# Substitutions in a minibinder against a Gemmatimonadota protein-tyrosine-phosphatase

The starting design was a 67-residue minibinder that lay against a protein-tyrosine-phosphatase from Gemmatimonadota, with its first helix making most of the contact. All structures and outcomes described here are predictions from a structural model, and none was measured.

Target sequence: MSGPRARVLFVCTGNTCRSPMAEAIARAELERRGWSGLEVGSAGTSAYPGQPASGGALRAAERHGLDLSAHRARPLTPELVAETDLLLAMTQSHWTQARWMGAGERAVMLTEFASGEVGAGVPDPFGGGDDEYEETFRALETLVRAALDRLAREAHATPGPASPDDPGASADPLGSEEPGKGP

Starting binder sequence: EDLFKRYSRYLAQEIIFRVLGVLWEANPPKTEEEKKAYENFKKRKKEFQKEFREFEKKYKKEIKKLQ

A model of the two together, with the target as the first chain:
């Protein structure tokens, strides 16, 4: 199927730890859900081209049934940014750098997109042991699933106040749903 | 809740509508349920765009300072 595609790009620093894991998780989730038209990739703000995923990322992914052995790091470039419809940054620094490269409002922190939280982002496991990589993998798994769940909910939501701001009602300053996603 | 957080949520929601638009193009609705969801999506997108434009107009000067 070669129709229109929305391109999602996960961005971290080296493109050897967080963003390859997020990409693999997202690709597996899209396959499991049977979604087409959403193409995922990853890049790094300071990546060396061709570098493999780190050993910690490889092992964490393998423990969860994912294979990163074919991953090769690539730098975030203005050309890649221009091709991207949704850029999911791991931290505010990555978000800022993507915007400097022309991403504009297409860049958002993964944590904000997934949960609506204004947070510090996804911690860097680099230099840590397998426990740190496992924690990061599970956090990314939760965030990526929540991001896709948000897209699914929005695809099936009914008309009405779906806006994060409801200027017509005004009486309810945070009329958003509780902590979860769709009950 | 400050203006920056409100603006950020509008921007995130705009991204969602853009991505969903591409996904509907790639996966045209086939069932009656999917056709209804697609019509709801189009209506929601239109309502959101109007609301966001009104928000931007109302806070035009403040938003320029954030950019």

In the binder's first helix, I15, I16, V19, L20 and L23 covered a largely hydrophobic surface that included target L38, L86, F113 and L151. Binder N27, in the following loop, hydrogen-bonded to target S36. From the second helix, binder N40 and R44 rested on target T158 and P159, and R44 formed a salt bridge with target E154.

Each variant was made by substitution in the template, the best binder design so far, and was compared with it.

## 1. Q13→M

Binder Q13, in the first helix, hydrogen-bonded to target E154. Under Q13→M, the predicted affinity did not move appreciably, and the template was kept. The pose shifted and methionine lay against E154, so nonpolar contact may have compensated for the lost bond.

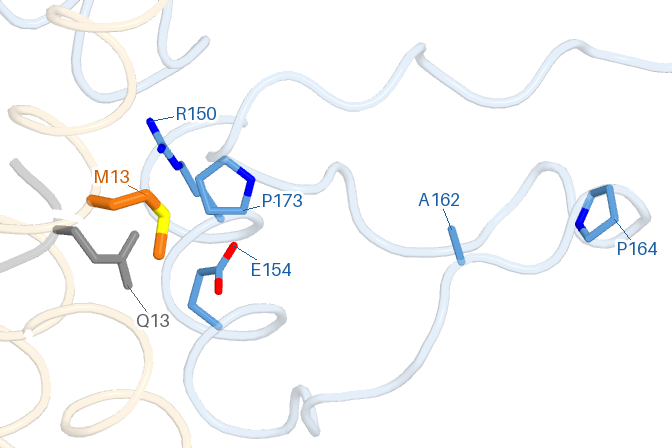
Q13→M, with the old side chain in gray, the new one in orange and target residues, including R150 and E154, in blue. Here and below, any dashes link polar atoms that lie close in one sampled model; the description keeps to bonds found in a majority of the models.

## 2. V19→I and V22→F

In the first helix, binder V19 touched target L86 and L151, while binder V22 touched target P4, R5 and A6. The double variant was predicted to be the stronger binder and became the template.

Both positions kept their partners, and isoleucine also reached target A6. The pose shifted, giving binder R18 a salt bridge with target D85 and separating binder E14 from the like-charged target E105. Fuller hydrophobic packing and better charge pairing probably helped, although neither substitution was tested alone.

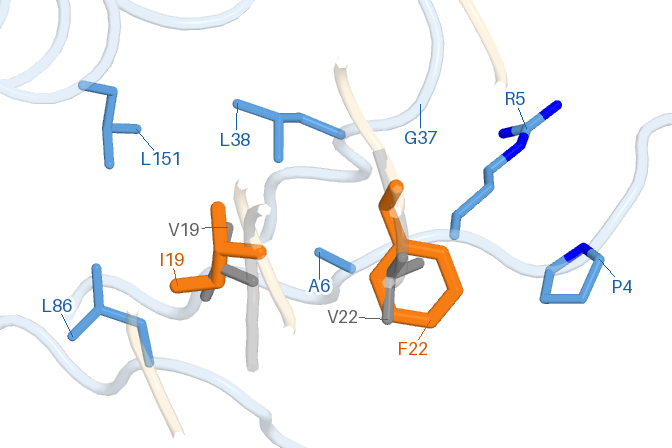
V19→I and V22→F with target P4, R5, A6, L86 and L151.

## 3. A26→Q

Binder A26, at the end of the first helix, rested on target S36. With A26→Q, predicted binding went down sharply, and alanine was retained.

Glutamine hydrogen-bonded to the backbone of target P4, but the pose shifted. Binder R18 lost its salt bridge, and binder E14 again approached target E105. This rearrangement may have cost more than the new bond supplied.

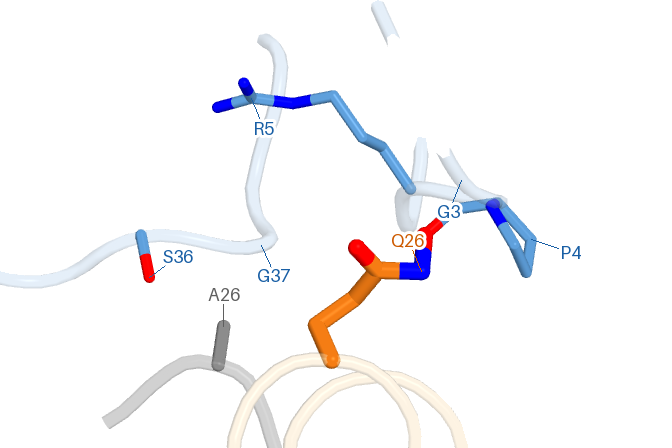
A26→Q with target G3, P4 and S36.

## 4. E51→N

Binder E51, in the second helix, only grazed target A162. The effect of E51→N was to boost computed binding, and the substitution was carried forward. Asparagine made the same marginal contact, so the contacts did not explain the gain.

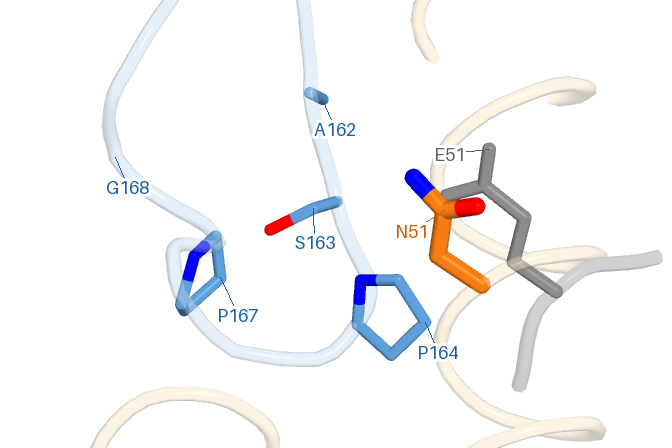
E51→N with target A162, S163 and P164.

## 5. A12→R

Binder A12, in the first helix, scarcely reached target E105. In the A12→R variant, predicted recognition of the target was improved, and this design became the template. Arginine lay along target E105 and L174 and formed salt bridges with target E105 and D172. Its length and positive charge probably suited an acidic patch that alanine could not engage.

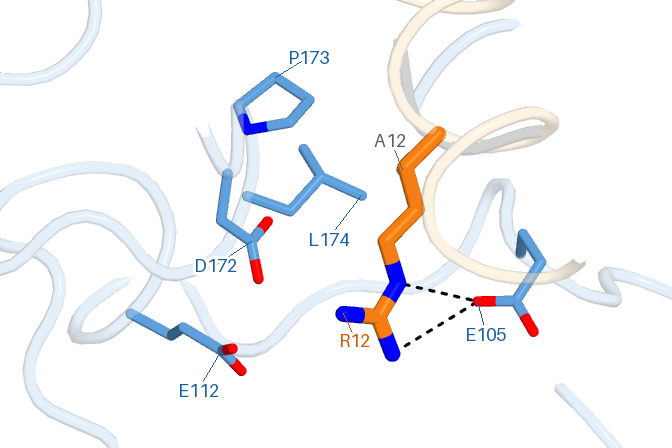
A12→R with target E105, D172 and L174.

## 6. E34→D

Binder E34, in the second helix, made glancing contact with target H156. Once E34→D was made, the binder was expected to grip about as tightly as the template, which was kept. The shorter aspartate hydrogen-bonded to H156, but such a bond may gain little where water competes for it.

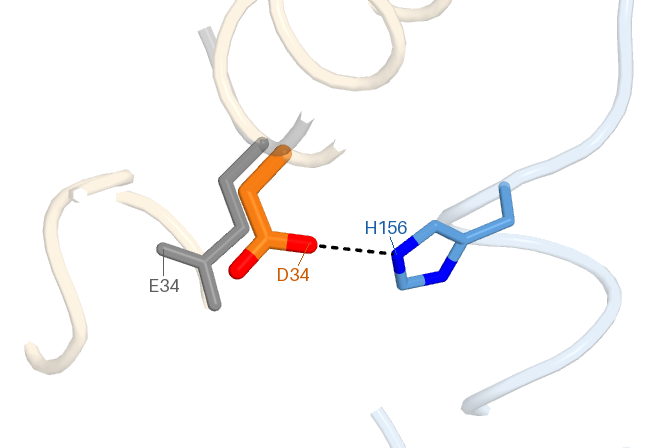
E34→D with target H156.

## 7. I15→E

Binder I15, in the first helix, lay against target E105 and R106. Under I15→E, the modelled affinity moved downward, and isoleucine stayed.

Glutamate kept only the R106 contact. Binder I19 lost target L151, and binder R12 exchanged its salt bridge with target D172 for one with target E112. Replacing nonpolar surface with a negative charge near E105 was the likely penalty.

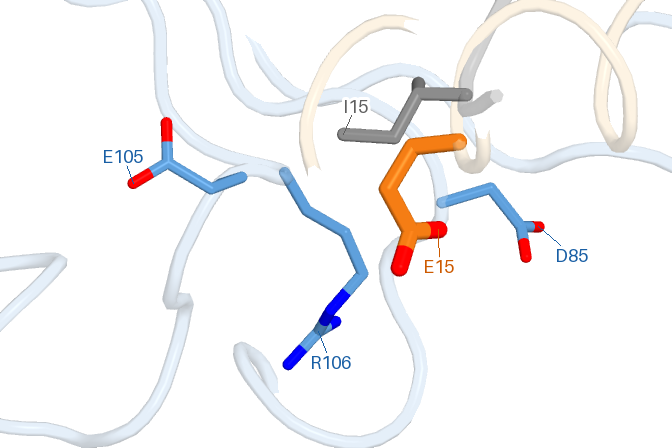
I15→E with target D85, E105 and R106.

## 8. L11→E

Binder L11, in the first helix, touched target E105. The L11→E variant was predicted to be neither stronger nor weaker than the template and was set aside. Glutamate still touched E105 despite their like charges, while binder R12 lost its bridge to target D172. Solvent may have screened the repulsion at this position.

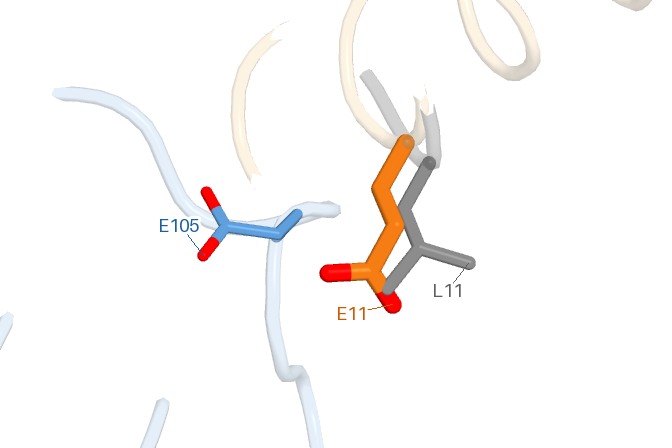
L11→E with target E105.

## 9. F22→L

Binder F22 covered target P4, R5 and A6. With F22→L, computed binding stayed about level, and phenylalanine was retained.

Leucine kept P4 and A6, suggesting that an aromatic ring was not required. Elsewhere, binder R6 gained a salt bridge with target D165, while binder R12 and I19 lost target D172 and L151, respectively.

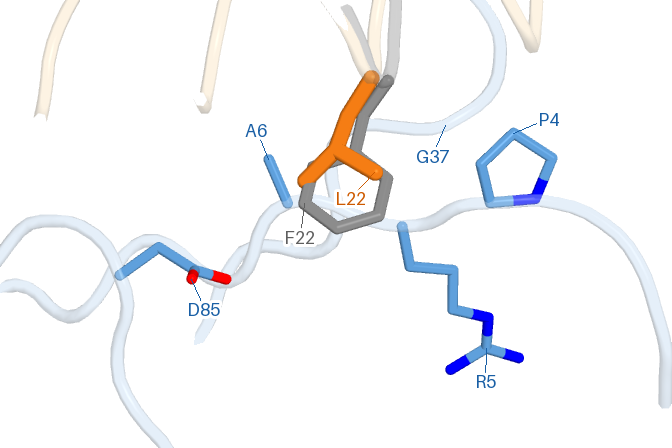
F22→L with target P4, R5 and A6.

## 10. F48→Y

Binder F48, in the second helix, had no persistent contact with the target. F48→Y left predicted binding essentially as it was and was not adopted. Tyrosine found no lasting partner either, which probably explains why its hydroxyl made little difference.

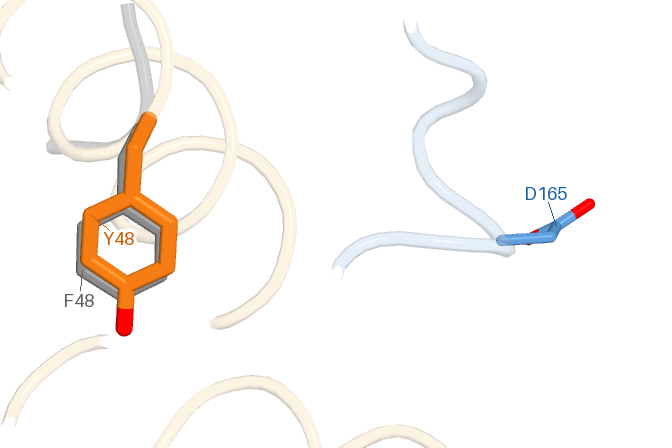
F48→Y with target D165.

## 11. I19→R

Binder I19 sat among target A6, L86 and L151. In the I19→R variant, predicted recognition was far poorer than in the template, and isoleucine was kept. The binder could not be placed reliably, so no new contacts could be assigned. A long, charged side chain was probably incompatible with this hydrophobic site.

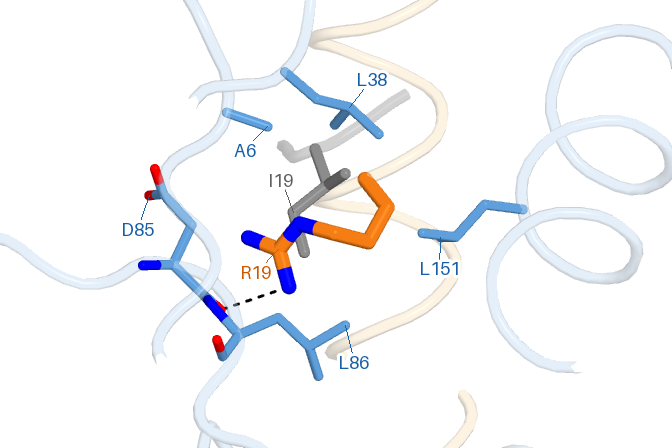
I19→R with target A6, L86 and L151.

## 12. A26→Y

In the template, binder A26 still touched target S36. With A26→Y in place, the modelled grip was about as tight as before, and the template was unchanged.

Tyrosine contacted target M1, S36 and G37 and hydrogen-bonded to the backbone of target G3 and P4. Size alone was therefore unlikely to explain the loss with glutamine, which, unlike tyrosine, had given up S36 and shifted the pose.

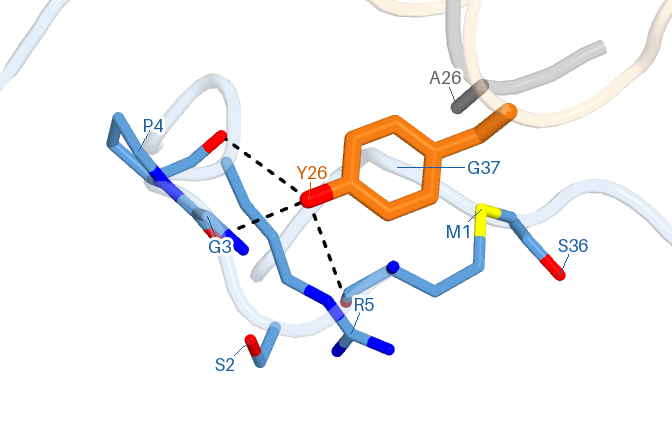
A26→Y with target M1, G3, P4, S36 and G37.

## 13. L20→K and N40→Y

Binder L20, in the first helix, touched target L151, E154 and A155, and binder N40, in the second, touched target T158 and P159. Under the two substitutions, predicted affinity fell, and neither was kept.

Lysine retained L151, formed a salt bridge with E154 and hydrogen-bonded to the backbone of target A152. Tyrosine lay on target A157 and P159. The pose shifted, and binder L23 lost target L38. A charge on the helix's hydrophobic face may have been costly, but the two effects could not be separated.

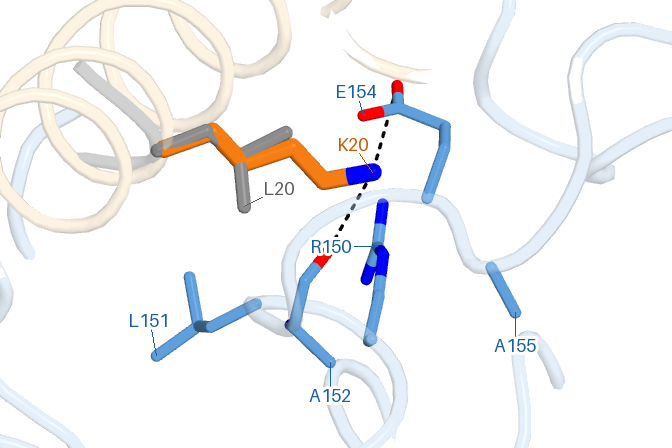
L20→K with target L151, A152, E154 and A155.

## 14. Q13→S

In the current template, binder Q13 rested on target P173. The Q13→S variant was computed to be neither the stronger nor the weaker binder, and glutamine remained. Serine only brushed target P167, and binder R12 lost its bridge to target D172, suggesting that neither lost contact contributed much.

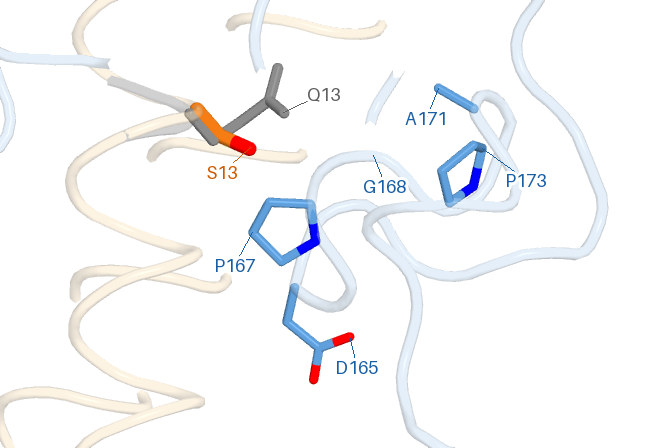
Q13→S with target P167 and P173.

## 15. Q13→W and K58→Y

Binder Q13 touched target P173, whereas binder K58, in the second helix, had no stable target partner. With Q13→W and K58→Y, predicted binding held roughly steady, and the pair was not adopted. Tryptophan lay against target E154 and P167, while tyrosine made no consistent contact. The result agreed with a tolerant position 13, although opposing effects could not be excluded.

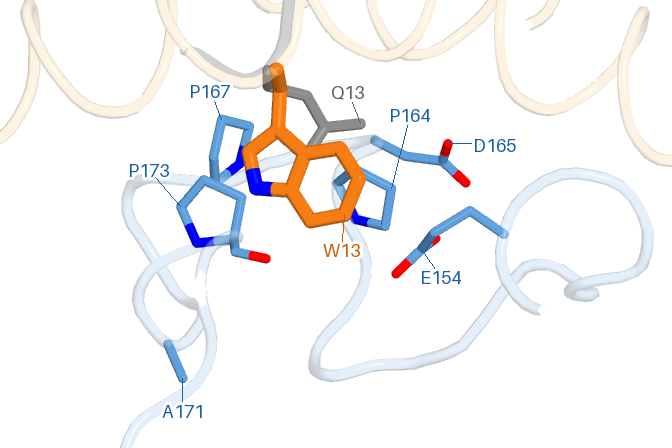
Q13→W with target E154, P167 and P173.

## 16. R44→M

Binder R44 held target E154 through a salt bridge and a backbone hydrogen bond, and lay along target A157, T158 and P159. R44→M left modelled binding much as it was, and arginine was retained. In a shifted pose, methionine lost both polar interactions but preserved the packing, which may have been the more useful part of arginine's role.

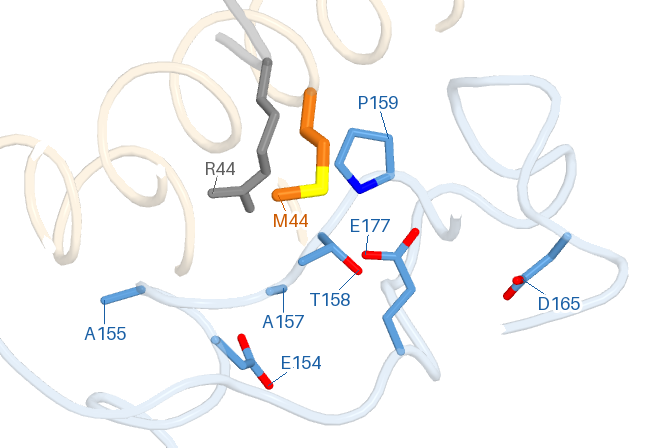
R44→M with target E154, A157, T158 and P159.

## Final design and target preferences

The best design was variant 5, which carried A12→R, V19→I, V22→F and E51→N. It was predicted to bind far better than the starting design, and its interface was modelled with confidence.

Final binder sequence: EDLFKRYSRYLRQEIIFRILGFLWEANPPKTEEEKKAYENFKKRKKEFQKNFREFEKKYKKEIKKLQ

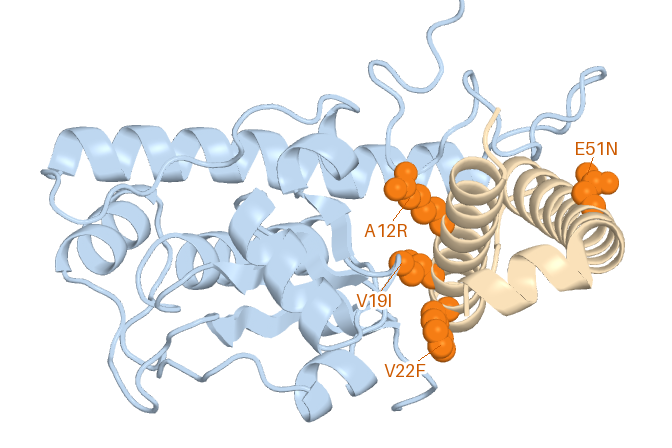
The final complex, with the target in pale blue, the binder in pale orange and the side chains that differ from the start as orange spheres.

The predictions favored a hydrophobic face on the first helix, formed by binder I15, I16, I19, L20, F22 and L23. Position 19 called for a branched nonpolar side chain against target A6, L86 and L151, while position 22 accepted phenylalanine or leucine. Beside this face, arginine was favored at binder position 12, near target E105, although several variants lost its bridge to target D172 without evident cost. Binder I16, R18, L23 and N27 also made contacts but were never varied.

The same predictions argued against arginine at binder position 19, glutamate at 15, glutamine at 26, and lysine at 20 combined with tyrosine at 40. Positions 11, 13, 34, 44 and 48 tolerated the changes tried, and asparagine was preferred to glutamate at 51 for no visible reason. Added hydrogen bonds did not by themselves improve predicted binding. Overall, the model favored keeping the central contacts nonpolar and placing complementary charge alongside them.